# Reshaping a minibinder for a glycosyltransferase

The surface this binder covers runs along one side of a long, largely hydrophobic helix and spreads onto neighboring strands and loops. It belongs to a glycosyltransferase family 1 protein from Pectobacteriaceae, and the sequence here may be a single domain. The binder has 64 residues and meets it with two helices.

Target sequence: MLLRLAIMVWKGVCWLMMSLLYVLKLLLTTHYNHRERQNVVFHTVYSGKWLLSDNAAACGRPVVIRDALNHFQPGVELIYFGDESPDQMWGDKKLKDENEAVDMANQMLQRVLGQRHRVLNVA

Starting binder: SPPDEDERRRRFVRTFAALPRFVEAYRARVRAAGPSASRRSRIEDAIRFVDLQQSLFAELFELA

Predicted starting complex, target first:
């Protein structure tokens, strides 16, 4: 009885935290777009879900940026536990198709984190 | 979502432990960047951190 109630309370807390973080993200994104619009040359057009490595020592997500010529460059963002610097890895080719660049970014991420990984969801 | 309760519990513990670890990773990056970091760079890093934390809470919600 008390265990089930505790689980329900915890899920409520998680939901509230996800909601607060979503609102905070919207505020930061709106503030960023308003203040930085005039001087932006490259745009991140896709950011995938964060994947936790099997050893939990790192998280990564696929990313795609669009340049001024509407070409798309795939990449990966990484955050390492215990390392001071985040890392970004970019593909050698720019692509004309956004979906192809997204697929390549996901492939690059899988290679970096290995095939055993956990999806960090917003669901 | 396998019915293995032990695996679900291990994933929960691991994900829960990741919350403070990546908070500290964010704080370390802010310190390393110092006063020379651009406004754009600071906002982008904050969004990245918020997305990561949101993903962790989403996983904890699913596993609970």
């Amino acid at each position: 009885m008390l265990l089930r109630l505790a689980i329900m309370v915890w899920k409520g807390v998680c939901w509230l935290m996800m909601s607060l973080l979503y609102v905070l993200k919207l505020l930061l994104t709106t503030h960023y777009n308003h203040r930085e619009r005039q001087n932006v040359v490259f745009h991140t057009v896709y950011s995938g879900k964060w994947l936790l490595s099997d050893n939990a020592a790192a998280c990564g997500r696929p990313v795609v940026i669009r340049d001024a010529l509407n070409h798309f460059q795939p990449g990966v963002e990484l955050i390492y536990f215990g390392d001071e610097s985040p890392d970004q890895m970019w593909g050698d080719k720019k692509l004309k198709d956004e979906n192809e660049a997204v697929d390549m970014a996901n492939q690059m991420l899988q290679r970096v984190l290995g095939q055993r990984h956990r999806v960090l969801n917003v669901a | 979502s396998p019915p293995d309760e032990d695996e679900r519990r291990r994933r929960f513990v691991r994900t829960f432990a990741a919350l403070p670890r990546f908070v500290e990773a964010y704080r370390a990056r802010v310190r390393a960047a110092g006063p020379s970091a651009s406004r754009r760079s600071r906002i982008e890093d904050a969004i990245r951190f918020v997305d990561l934390q949101q993903s962790l809470f989403a996983e904890l919600f699913e596993l609970a």

Every structure and every shift in binding below is computed, not measured. Each variant is built on the incumbent, the best design so far, and compared with it. Substitutions always belong to the binder.

## L60R and F61L

Problem: How is predicted binding affected by L60R and F61L?

Solution: Very negatively. Near the end of helix 2, binder L60 rests against target W10, while binder F61 covers target K11, C14 and M18. The variant has no reliable docked position. Adding charge and removing a ring probably both weaken this greasy contact.

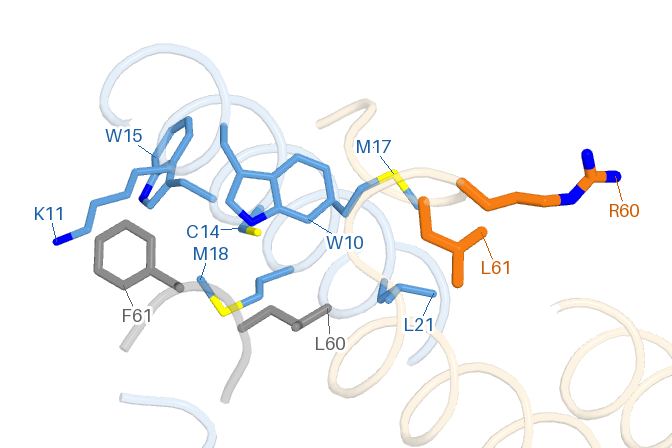
F61L and L60R on the earlier pose near target W10, C14 and M18, with old side chains gray, new ones orange and target residues blue. The close-ups each come from a single predicted structure, whose polar contacts are dashed; a bond that most other predictions lack is treated as absent in the text.

## R11E and I47V

Problem: Is the R11E, I47V variant predicted to bind worse than the incumbent?

Solution: Yes, far worse, and its placement is uncertain. Binder I47, in helix 2, touches target L28, and valine offers less hydrophobic reach. Binder R11, in helix 1, has no consistent partner, so contacts cannot explain any effect of reversing its charge.

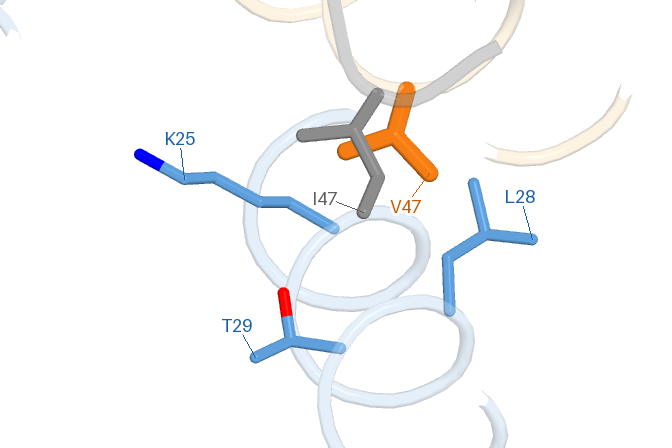
I47V on the earlier pose, beside target K25, L28 and T29.

## D51E and E59S

Problem: Would you keep the D51E, E59S variant or drop it?

Solution: Drop it; predicted binding suffers badly, with no dependable pose. Binder D51, midway along helix 2, forms salt bridges with target K25 and R61. Glutamate keeps the charge but may overshoot that geometry. Binder E59 has no steady contact, though serine could destabilize its helix.

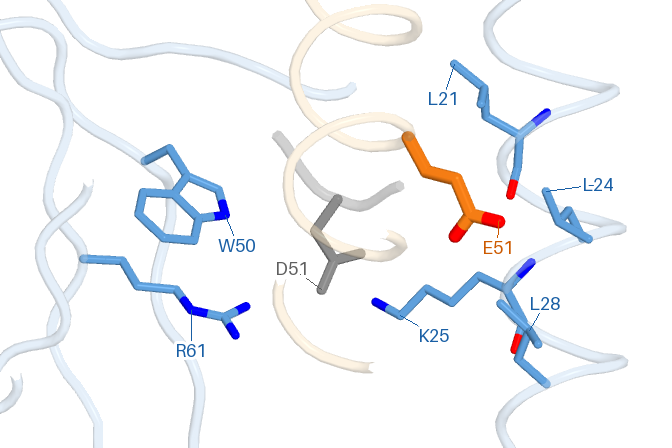
D51E on the earlier pose, near target K25, W50 and R61.

## R39L and S55D

Problem: What do R39L and S55D do to predicted binding?

Solution: They improve it, and both enter the incumbent. Binder position 39 trades a hydrogen bond to target H31 for contact with target R35. Further along helix 2, binder D55 keeps serine's contact with target W50, hydrogen-bonds to its backbone and reaches target K49. A short acid plausibly suits this lysine-bearing loop, though neither substitution is tested alone.

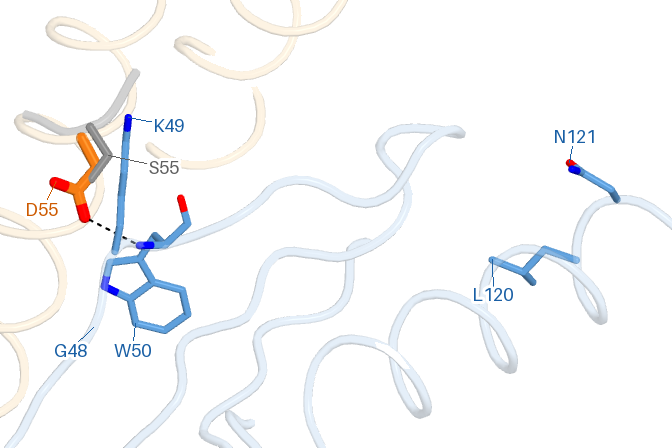
S55D beside target G48, K49 and W50.

## F16A and R29D

Problem: Does the F16A, R29D variant bind worse in the prediction?

Solution: Yes, much worse, and no convincing complex emerges. In helix 1, binder F16 lies against target W10, and binder R29 touches target P86 and hydrogen-bonds to the backbone of target E84. Alanine removes the aromatic surface, while aspartate may be repelled by that acidic loop.

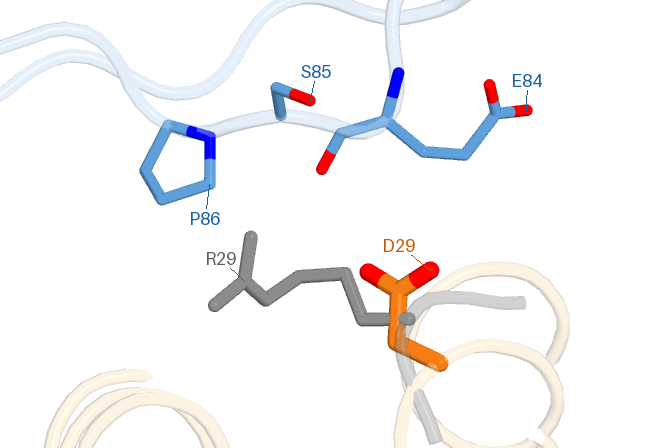
R29D on the earlier pose, near target E84, S85 and P86.

## F12Y, R48P, D55K and F61I

Problem: Keep or drop F12Y, R48P, D55K and F61I?

Solution: Drop them; predicted binding falls steeply and the docking is unresolved. Binder R48 normally touches target W50 and I79 and forms a salt bridge with target E77. Proline removes that charge and probably distorts helix 2. Other suspects abound: binder K55 would face target K49, and the binder rings touching target W10 and M18 both change.

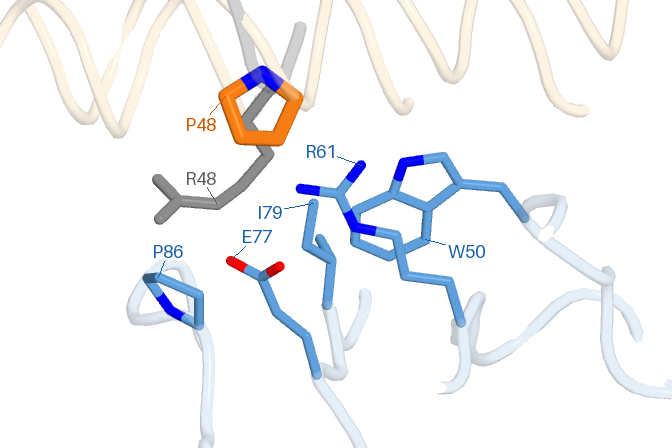
R48P on the earlier pose, near target W50, E77 and I79.

## F16W and L39N

Problem: How does predicted binding respond to F16W and L39N?

Solution: It drops sharply, leaving no trustworthy pose. Binder F16 meets target W10, and binder L39 meets target R35. Tryptophan may be too bulky and asparagine is a poor helix former, but the cause is not isolated.

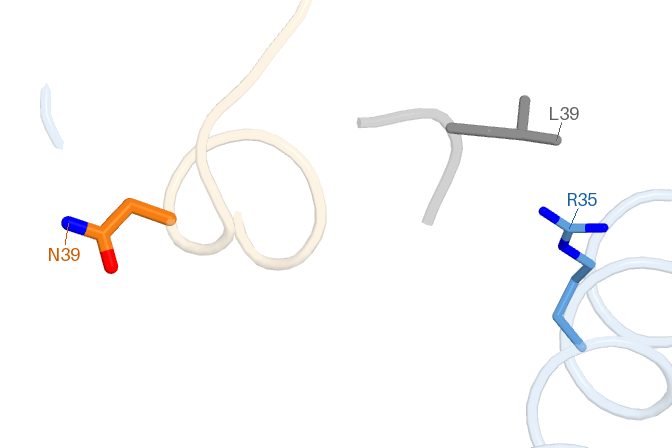
L39N on the earlier pose, beside target R35.

## R40K, E44K, A46R and L60R

Problem: Is the R40K, E44K, A46R, L60R variant a worse predicted binder?

Solution: Yes, by a wide margin, and it finds no clear position. Binder R40 and E44 touch target Y32, with the glutamate supplying a hydrogen bond. Binder A46 and L60 meet target L28 and W10, respectively. The variant loses that acid and puts positive charge against hydrophobic partners, both probably costly.

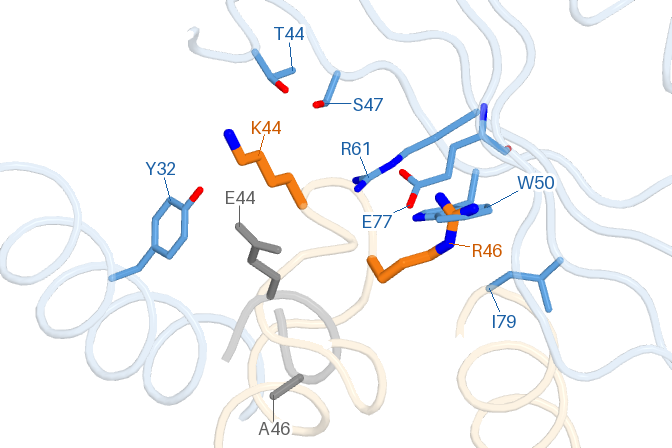
A46R and E44K on the earlier pose, with target Y32, W50 and R61.

## A46E and V50A

Problem: Would you keep A46E and V50A?

Solution: No; predicted binding suffers heavily and the pose is in doubt. On helix 2, binder A46 faces target L28, while binder V50 nestles against target L21, L24 and K25. An added acid and a shortened side chain likely cover this leucine-rich stretch poorly.

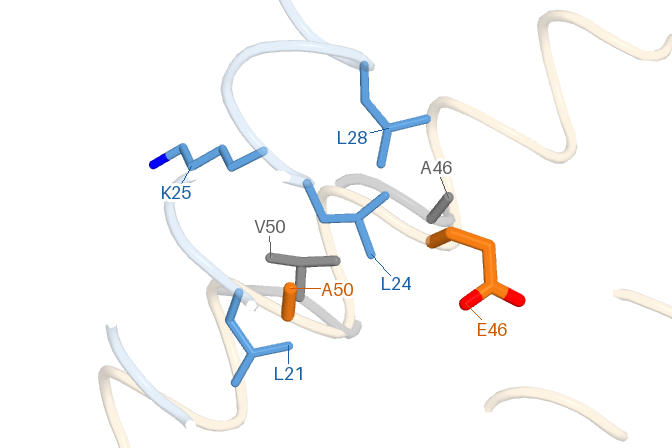
V50A and A46E on the earlier pose, near target L21, L24 and L28.

## R29N and F61I

Problem: How is predicted binding affected by R29N and F61I?

Solution: Very negatively, although the variant still docks. Binder N29 touches target E84 and S85 but loses arginine's backbone hydrogen bond and its contact with target P86. Binder I61 keeps target C14 and gains W15, but gives up K11 and M18. Both shorter side chains seem to lack the reach of the originals.

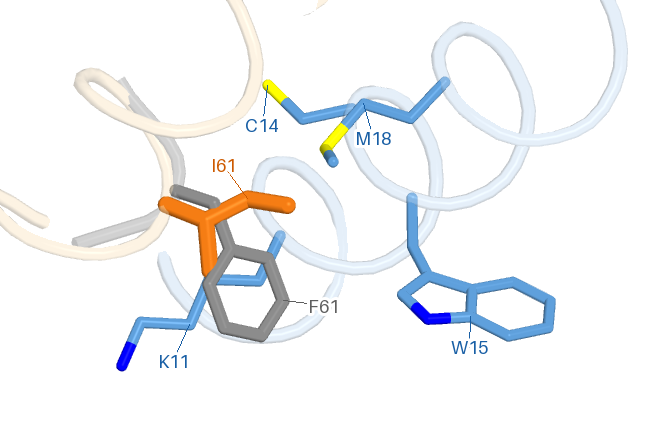
F61I among target K11, C14, W15 and M18.

## E44L, V50F, Q53L and A58R

Problem: Is the E44L, V50F, Q53L, A58R variant expected to bind worse?

Solution: Yes, far worse, despite new contacts. In helix 2, binder F50 extends to target L28, binder R58 settles against target M18, and binder L53 stays on target L21. However, binder L44 cannot hydrogen-bond to target Y32, and binder R48 loses target W50 and its salt bridge to target E77. The added bulk may shift the helix.

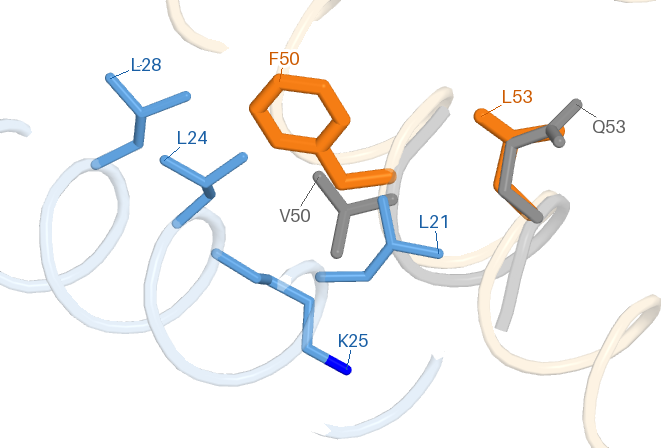
V50F and Q53L near target L21, L24, K25 and L28.

## F22Y and I47F

Problem: Should F22Y and I47F stay or go?

Solution: They go; predicted binding is much poorer, with no credible pose. Binder F22, in helix 1, sits among target L52, A58, C59, I79 and F81, where a hydroxyl may be hard to bury. A ring replacing binder I47 could also crowd target L28.

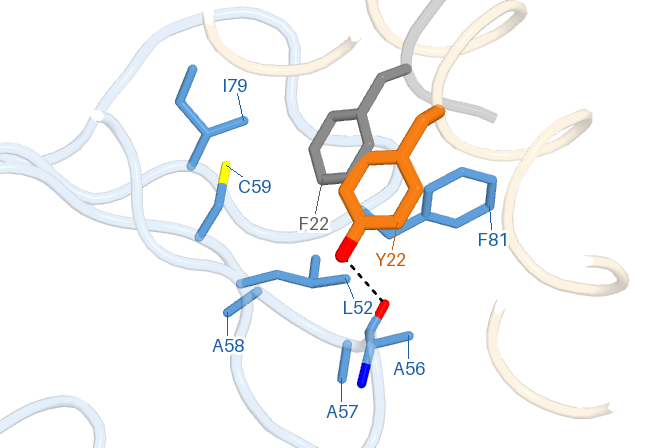
F22Y among target L52, C59, I79 and F81.

## V50L, L52V, Q53M and D55Q

Problem: What happens to predicted binding with V50L, L52V, Q53M and D55Q?

Solution: It declines, so the incumbent stands. Binder L50 loses target L21, and binder V52 swaps target C59 for I79. Binder M53 and Q55 preserve the old contacts, although glutamine removes the negative charge beside target K49. Binder R29 also moves from target E84 and P86 to D87. Altered packing or the missing charge could be responsible.

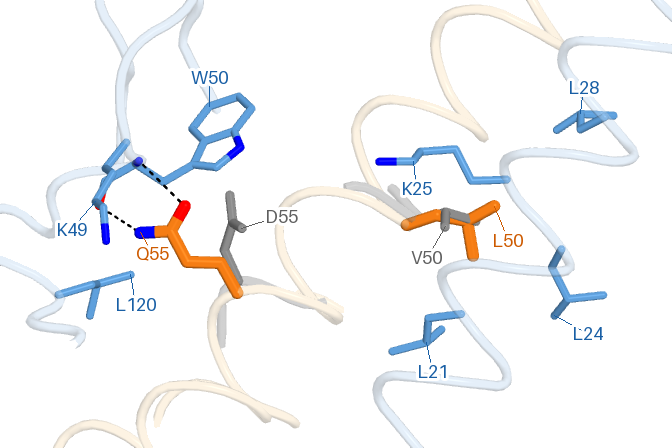
V50L and D55Q with target L21, L24, K49 and W50.

## A46S and F57N

Problem: Is predicted binding worse with A46S and F57N?

Solution: Yes, dramatically, and the binder's position becomes unclear. Binder F57 spans target C14, M17 and L21, while binder A46 touches target L28. Small polar replacements in helix 2 probably leave these nonpolar surfaces poorly covered.

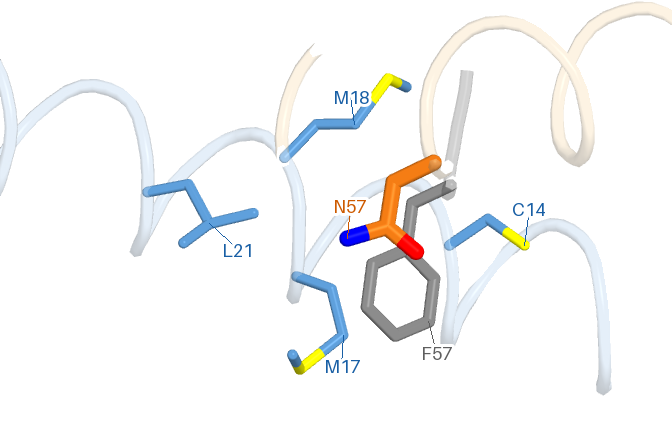
F57N beside target C14, M17, M18 and L21.

## A28R, V50I, L52I and Q54L

Problem: Would you keep or drop A28R, V50I, L52I and Q54L?

Solution: Keep them; predicted binding improves, and all four carry forward. In helix 1, binder position 28 exchanges contact with target E84 for a hydrogen bond to the backbone of target F81. In helix 2, binder I50 retains target L21, L24 and K25, and binder I52 adds target I79 to W50 and C59. Binder L54 gives up a backbone hydrogen bond but still touches target M18 and L21. A better hydrophobic fit is plausible, though the credit cannot be divided.

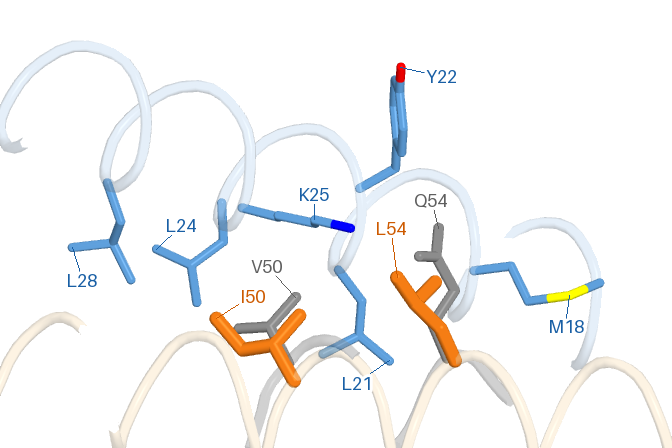
V50I and Q54L along target M18, L21, L24 and K25.

## F12L, Q53H, D55E and L60K

Problem: How do F12L, Q53H, D55E and L60K affect predicted binding?

Solution: They hurt it greatly, and no reliable arrangement appears. Binder F12 and L60 both touch target W10, which may be poorly served by losing a ring and gaining a charge. Histidine changes the side chain facing target L21, and glutamate may be too long for aspartate's hydrogen bond to target W50.

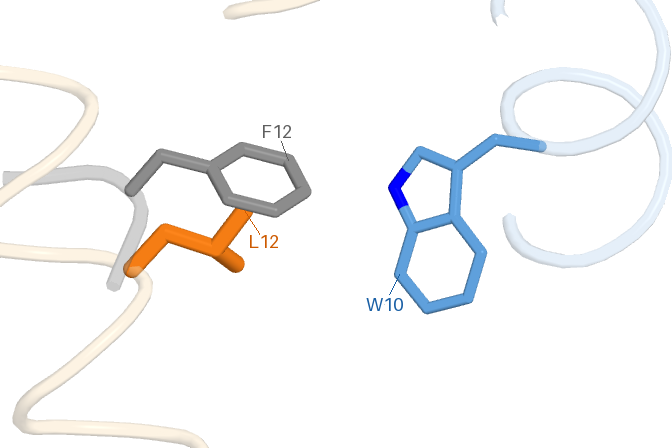
F12L on the earlier pose, beside target W10.

## F22V and L39R

Problem: Is the F22V, L39R variant predicted to bind worse than the incumbent?

Solution: No, it is better, and both substitutions stay. Binder V22 gives up target L52, A58, C59 and I79 and touches F81. Binder A25 also reaches target F81, and binder R28 gains a hydrogen bond to the backbone of target G82. The smaller side chain may let helix 1 settle against this loop. Binder L39 only grazes target H31, and the restored arginine has no steady partner, so contacts do not explain its role.

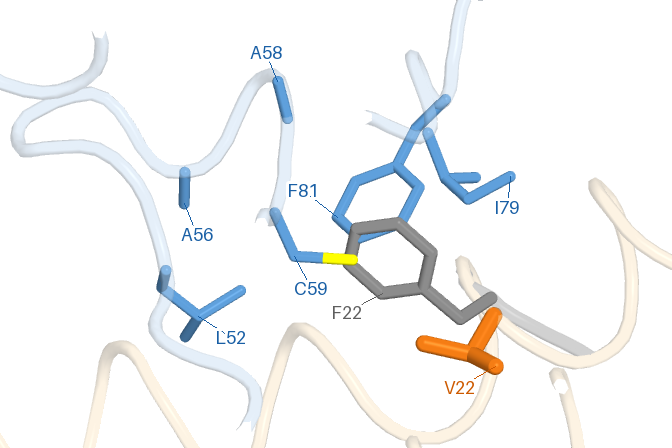
F22V near target L52, C59, I79 and F81.

## The resulting design

The best design carries F22V, A28R, V50I, L52I, Q54L and S55D. It is predicted to bind far better than the start, with a confidently modelled interface.

Final binder: SPPDEDERRRRFVRTFAALPRVVEAYRRRVRAAGPSASRRSRIEDAIRFIDIQLDLFAELFELA

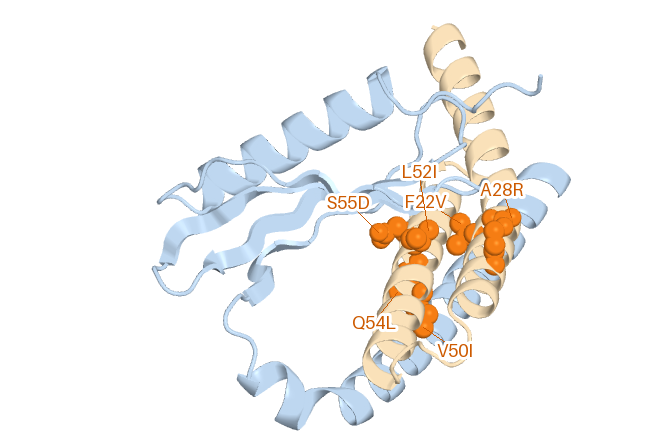
The whole final complex, with the target pale blue, the binder pale orange and side chains that differ from the start as orange spheres.

## What this target wants

Along the target's long helix, the predictions favor a continuous hydrophobic cover. Binder F12, F16 and L60 surround target W10, and the rings of binder F57 and F61 cover target C14 and M18. Binder I47, I50 and L54 follow the stretch from target M18 to L28. Shape seems to matter: isoleucine at binder position 50 appears in an improved variant, whereas alanine, leucine and phenylalanine appear in poorer ones.

Across the strands and loops, the predictions favor branched hydrophobic side chains, with binder I52 against target W50, C59 and I79, and the small binder V22 beside target F81.

The favored polar contacts are specific. Binder D51 pairs with target K25 and R61, binder R48 with target E77, and binder E44 with target Y32. A short acid at binder position 55 reaches the backbone of target W50, while binder R14, R21 and R28 hydrogen-bond to loop backbones.

The predictions argue against charged or polar residues at binder positions 46, 57 and 60, against replacing the phenylalanines around target W10 and C14, and against proline or added rings in the middle of helix 2. Because every variant combines substitutions, these preferences are inferences about each position, not isolated effects.